# Designing a minibinder for a Kineosporia protein

The target is the spherulation-specific family 4 protein from Kineosporia.

Target sequence: MSFRFRRPRLLGQAVPMYVHPVLGPDAWQALGQADLGQGFAVVNAANGPGTAADSVYEGALGALSAPVVGYADYAYGGRGLDLLLADLENWRRLYGITGLFLDQVTSHPQNPGAAADLIARLRDAGATRVIVNPGVEPAPMWCQVADVVVSFEGSWAAHQGYAPADWLREIPAERLCHLVHSVPSGVPGTEVAAQIMDTGAGIAGVSHEHLPNPWTGALLSSGRT

Starting binder sequence: SKEELIEILEFLDGVIFFLKFELKDAQKNGSDDGKKLAVILEELLKIVQEAFKEVLKEYEKEQ

Here is the predicted structure of the unmutated complex.
Amino acid sequence: MSFRFRRPRLLGQAVPMYVHPVLGPDAWQALGQADLGQGFAVVNAANGPGTAADSVYEGALGALSAPVVGYADYAYGGRGLDLLLADLENWRRLYGITGLFLDQVTSHPQNPGAAADLIARLRDAGATRVIVNPGVEPAPMWCQVADVVVSFEGSWAAHQGYAPADWLREIPAERLCHLVHSVPSGVPGTEVAAQIMDTGAGIAGVSHEHLPNPWTGALLSSGRT
Amino acid sequence: SKEELIEILEFLDGVIFFLKFELKDAQKNGSDDGKKLAVILEELLKIVQEAFKEVLKEYEKEQ
């Protein structure tokens, strides 16, 4: 067989931009120059969109050409459809953002059909992209209904023990994302990205920062190639 | 002064992230105590976020 092994670059970068533009102007400027591929930036103005526009956020968002999704807290099902619809409407109304990043998603919901219906209802209301973050191996339903699933969020140390279930290897790489923080300074971002790709995920967010906020807009240092 | 306002914004940002971190932990807990704590943390978070917005308005005026 004429198999040609190639090391493709990541399909995309996920960049949680959890620092205000006034406090992280260099990170926001770097994001404005970045090509995220099939990835996205996640913005979080007020644990979600808030109810009134932040003029500094408006200006910073207007300078981006990368795809942007707005943070919304699913809170393990504790925030129901009406609250998520309000977040979606406020992201659109205040900032023109129609993609959603649902955080604290229950990995294995008690009622998968209701969870799937919730996603369909968000799309009917205008969500142009829905990303869900259980941060661990999800129930397969999530990979059917979401555009992207964050199937791992954790430290680089924890990622050394990560092994995807067989069924995850059948999911298209562009639908799987890993968010890996606490990467030691001596480990290049390209090594982290390569390990993530070997698991079958095509979208990656990588940070050398630590908890409580490891997501300050870091870009993969050699993401050009 | 603009320098003092940035220092206040940085302080408030640190408090906001501390509260977000604790809120996520309380929500993950799911117990009655965790739910009660989550309500308190959400209210505190809103208060600090409003303070951040007010200081930001003053910062913008200094330009």

All structures and binding outcomes here are computed, and none has been measured.

## Around the target's N47 and D103

Step 1. What does K20Q do in the binder's first helix?

Prediction: Affinity increases, and this design becomes the incumbent, the best so far. K20 lies against the target's N47, whereas Q20 only grazes N44 and N47. A neutral amide may suit these asparagines better than a positive charge, though the contacts show no clear gain.

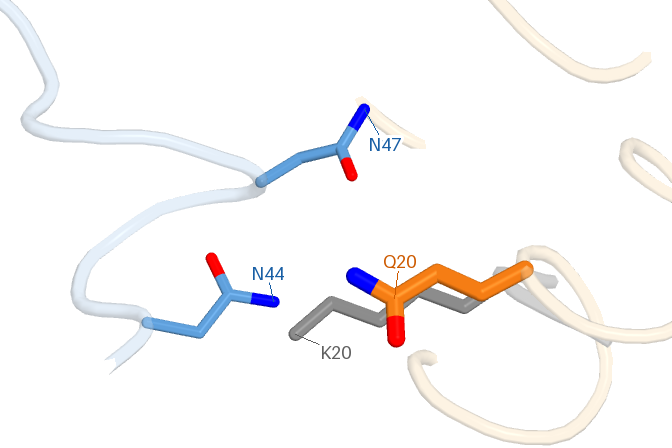
K20Q beside the target's N44 and N47, with the old side chain gray, the new one orange and target residues blue. The close-ups each come from a single predicted structure, whose polar contacts are dashed; some don't hold up in repeat predictions, and the text doesn't count them.

Step 2. How does K24P fare, one helical turn along?

Prediction: The replacement is harmful, so K24 stays. The lysine forms a salt bridge with the target's D103 and rests on Q104; proline keeps only the Q104 contact. The binder's Q20 settles against N47, but its Q27 loses a hydrogen bond to Q104. The missing charge pair probably matters, and proline may also distort the helix.

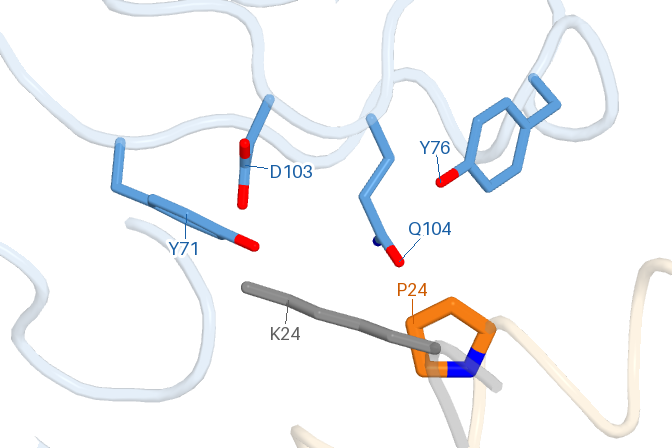
K24P with the target's Y71, Y76, D103 and Q104.

Step 3. What follows from Q49L in the second helix?

Prediction: The design is expected to be a stronger binder, and it becomes the incumbent. Q49 hardly reaches the target's A46 and N47, while leucine packs against A46, a plausible nonpolar match for alanine's methyl group. The binder's Q20 also gains packing and a hydrogen bond with N47, which may contribute.

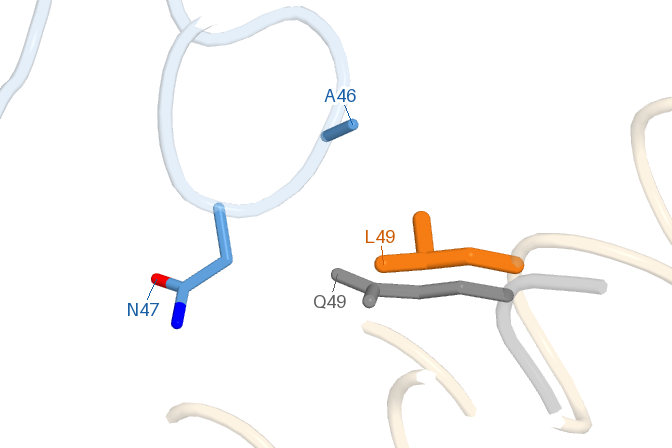
Q49L near the target's A46 and N47.

Step 4. What happens with Q20L?

Prediction: Affinity is about unchanged, and Q20 is kept. Leucine still lies against the target's N47 but cannot hydrogen-bond to it, and the binder's F17 loses contact with P212. That hydrogen bond seems dispensable. Both uncharged residues do well here, which suggests that removing the lysine mattered most in step 1.

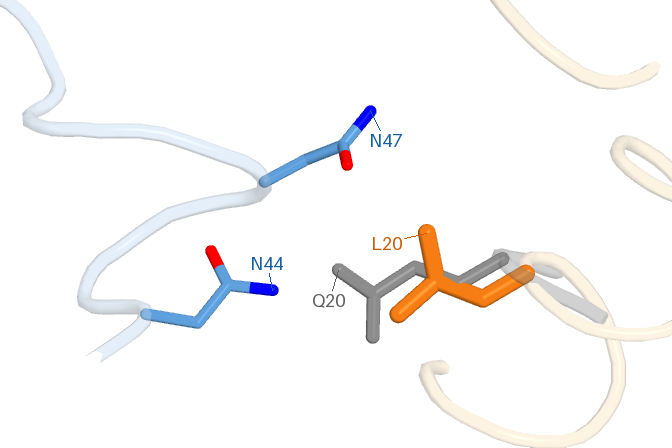
Q20L beside the target's N44 and N47.

## Along the first helix

Step 5. How does the charge reversal E10K affect binding?

Prediction: It is harmless but no improvement, so the incumbent stands. E10 rests on the target's L23, which lysine only brushes. Neither has a charged partner on the target, which may explain the indifference.

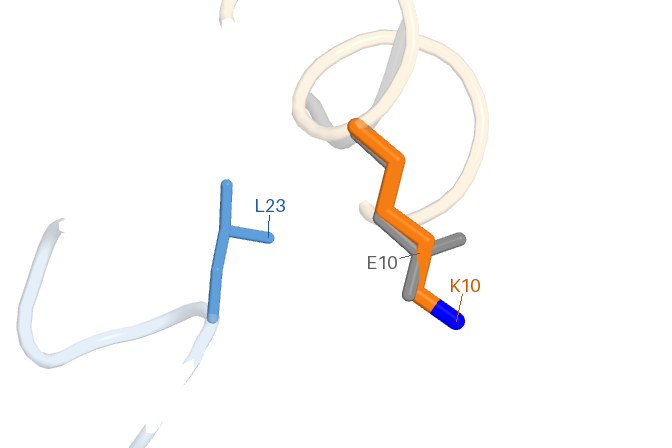
E10K next to the target's L23.

Step 6. What comes of F21I?

Prediction: By the model, the variant is about as likely to bind, and F21 remains. Both side chains make only marginal contact with the target's P212 in this comparison, so the aromatic ring appears to add little. The binder's Q20 shifts its hydrogen bond from the target's N47 to N44.

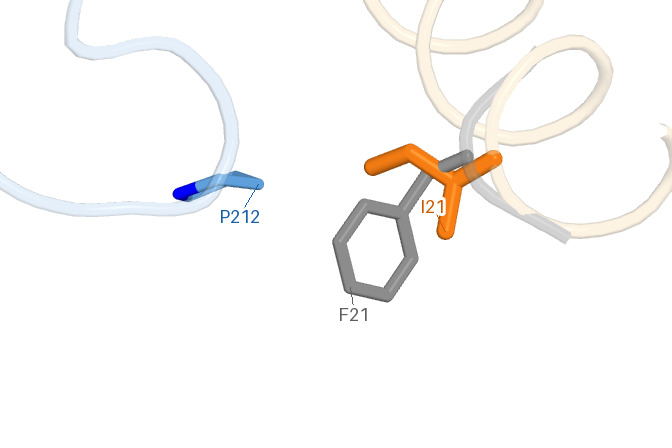
F21I next to the target's P212.

Step 7. What is the effect of K24T?

Prediction: Affinity decreases sharply, and the replacement is dropped. In the incumbent, K24 hydrogen-bonds to the target's Y71 as well as pairing with D103 and lying against Q104. Threonine touches and hydrogen-bonds to Q104 but loses the other two partners. It is short and uncharged, so it probably cannot stand in for lysine's long reach to the aspartate.

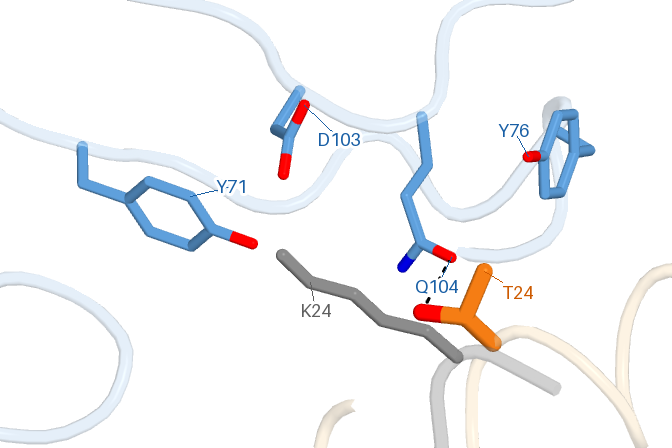
K24T with the target's Y71, Y76, D103 and Q104.

Step 8. How does the design respond to F17D?

Prediction: The replacement is helpful and enters the incumbent. F17 lies against the target's P212 and N213. Aspartate gives up P212 but stays against N213 and adds a hydrogen bond to it. This polar pairing seems to suit the loop better than a bulky ring, even though the binder's Q20 loses its packing and hydrogen bond with N47.

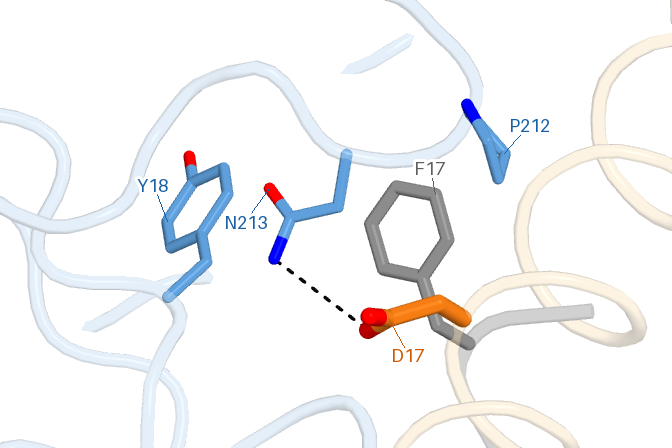
F17D among the target's Y18, P212 and N213.

Step 9. What does K24S do?

Prediction: A weaker binder is expected, so K24 stays. Serine trades the salt bridge to the target's D103 and the packing on Q104 for a hydrogen bond to Q104. Elsewhere in the binder, Q20 regains its bond to N47 and Q27 meets A75, but D17 loses its bond to N213. Proline, threonine and serine all forfeit the salt bridge, the likeliest shared cause of their decline. The contacts do not explain why threonine costs the most.

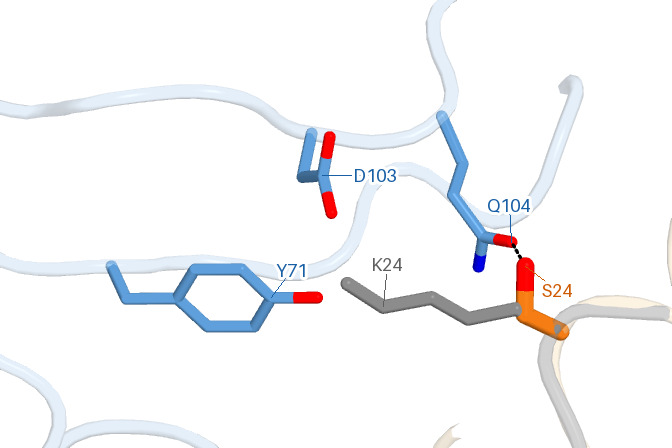
K24S with the target's Y71, D103 and Q104.

## Nonpolar positions on both helices

Step 10. What results from L23N in the binder's first helix?

Prediction: The variant is far less likely to bind, by the model, and is set aside. The binder's L23 only skims the target's N47, yet with asparagine the complex has no reliable modelled arrangement. So slight a contact cannot explain this. The leucine may help hold the binder's helices together, a job that a polar amide does poorly.

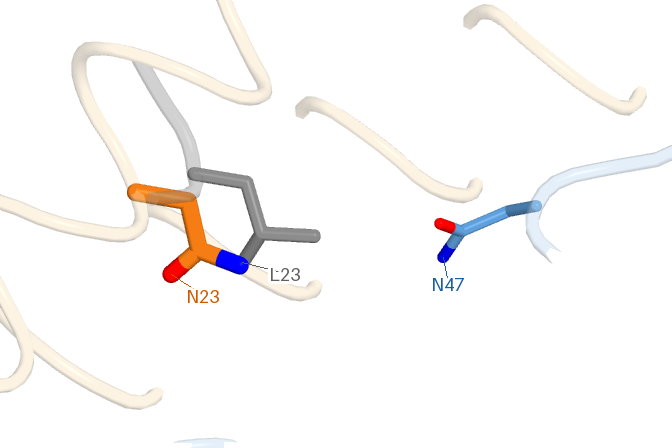
L23N near the target's N47, with the variant laid onto the earlier design's pose.

Step 11. And what about F52N in the second helix?

Prediction: Affinity falls steeply, and F52 is retained. Its ring lies against the target's H20 and L23, whereas asparagine makes no consistent contact. The binder's L56 also comes away from V22 and V56, and its D17 loses the bond to N213. The large nonpolar ring probably anchors this patch and steadies other contacts.

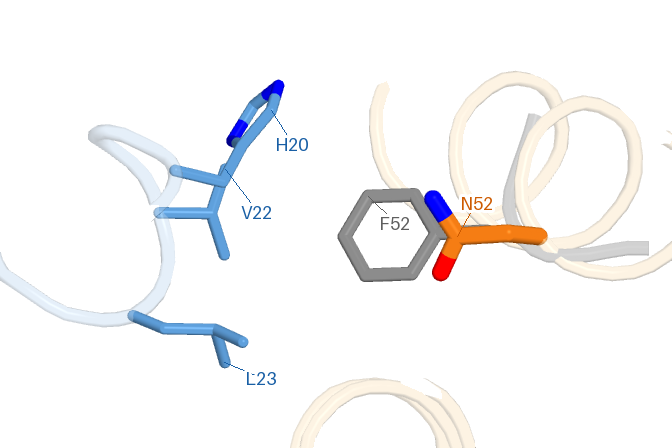
F52N with the target's H20, V22 and L23.

## From the target's D73 across to its L23

Step 12. How does Q27R fare in the first helix?

Prediction: Affinity increases, making this the new incumbent. Q27 hydrogen-bonds to the target's Q104. Arginine keeps that bond, adds a salt bridge with D73 and lies against A75 and Y76, so its length and positive charge appear well suited here. The binder's Q20 also recovers its bond to N47. These gains seem to outweigh the binder's K28 losing its packing on Y76 and its E42 coming close to the like-charged D73.

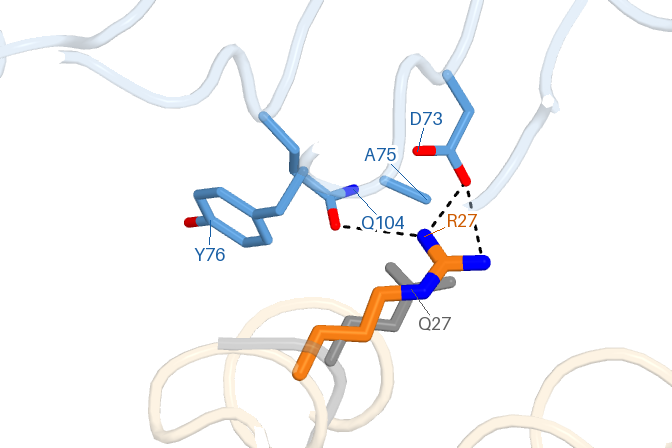
Q27R among the target's D73, A75, Y76 and Q104.

Step 13. What does L45Y bring to the second helix?

Prediction: The replacement is harmful, and the incumbent keeps L45. Both residues lie against the target's N47, so the larger ring gains no new partner, while the binder's I6 loses contact with the target's L23. The extra bulk may shift how the binder sits, but the contacts leave the cause uncertain.

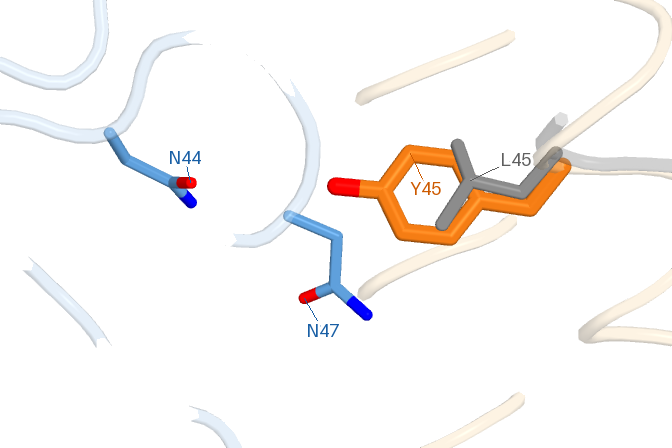
L45Y beside the target's N44 and N47.

Step 14. What happens with E10F?

Prediction: The design is expected to bind about as well as before, so E10 stays. Glutamate now only grazes the target's L23, and phenylalanine packs against it. Acidic, basic and aromatic residues all perform alike, suggesting that this position contributes little.

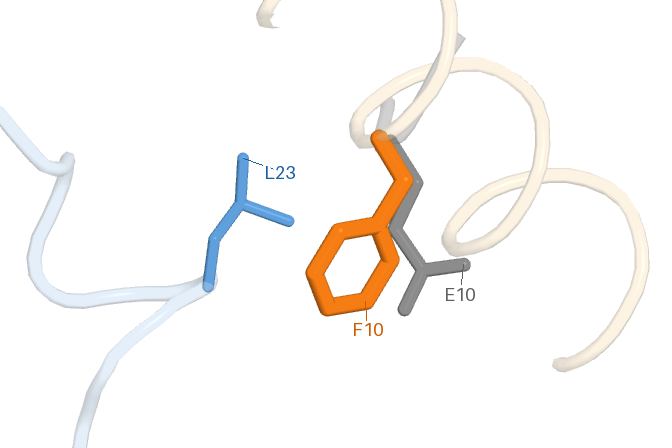
E10F next to the target's L23.

Step 15. What is the effect of K28Y in the first helix?

Prediction: Affinity holds roughly level, and the replacement is not adopted. K28 scarcely meets the target's Y76, while tyrosine packs against it, and the binder's E42 is no longer close to D73. Both changes look favorable, so the contacts do not account for the lack of gain.

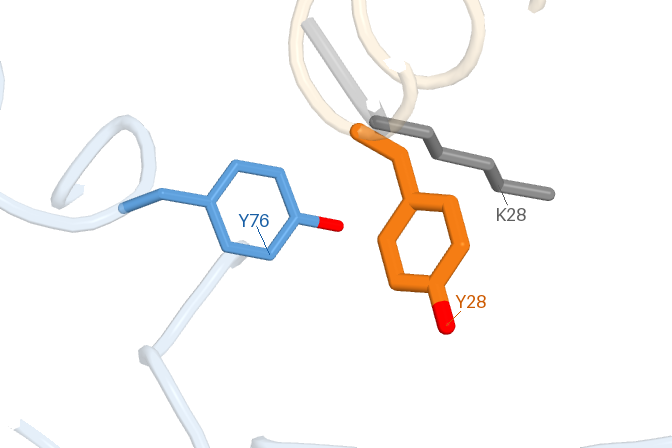
K28Y next to the target's Y76.

## What this target wants from a binder

The best design carries K20Q + Q49L + F17D + Q27R. It is predicted to be a much stronger binder than the start, and its interface is modelled with confidence.

Final binder sequence: SKEELIEILEFLDGVIDFLQFELKDARKNGSDDGKKLAVILEELLKIVLEAFKEVLKEYEKEQ

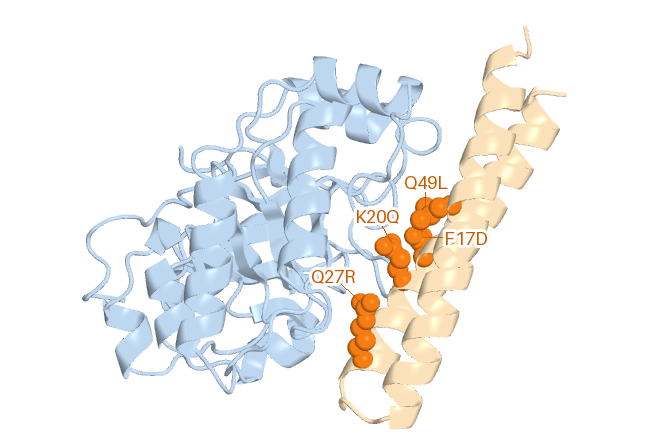
The final complex, with the target pale blue, the binder pale orange and the side chains that differ from the start as orange spheres.

On the first helix, the predictions favor long, positive side chains facing the target's aspartates: K24 for D103 and R27 for D73. They also favor aspartate at binder position 17, hydrogen-bonding to the target's N213, and an uncharged residue at position 20, near N47.

On the second helix, they favor the large ring of F52 against the target's H20 and L23, with leucines at positions 45 and 49 against N47 and A46. The binder's L56, Y59 and E60 extend the interface over the target's V22, S55 and V56, but were never varied.

Binder positions 10, 21 and 28 tolerate the replacements tried, without benefit. The predictions argue against short, uncharged residues or proline at binder position 24, asparagine in place of the binder's nonpolar L23 or F52, and tyrosine at position 45.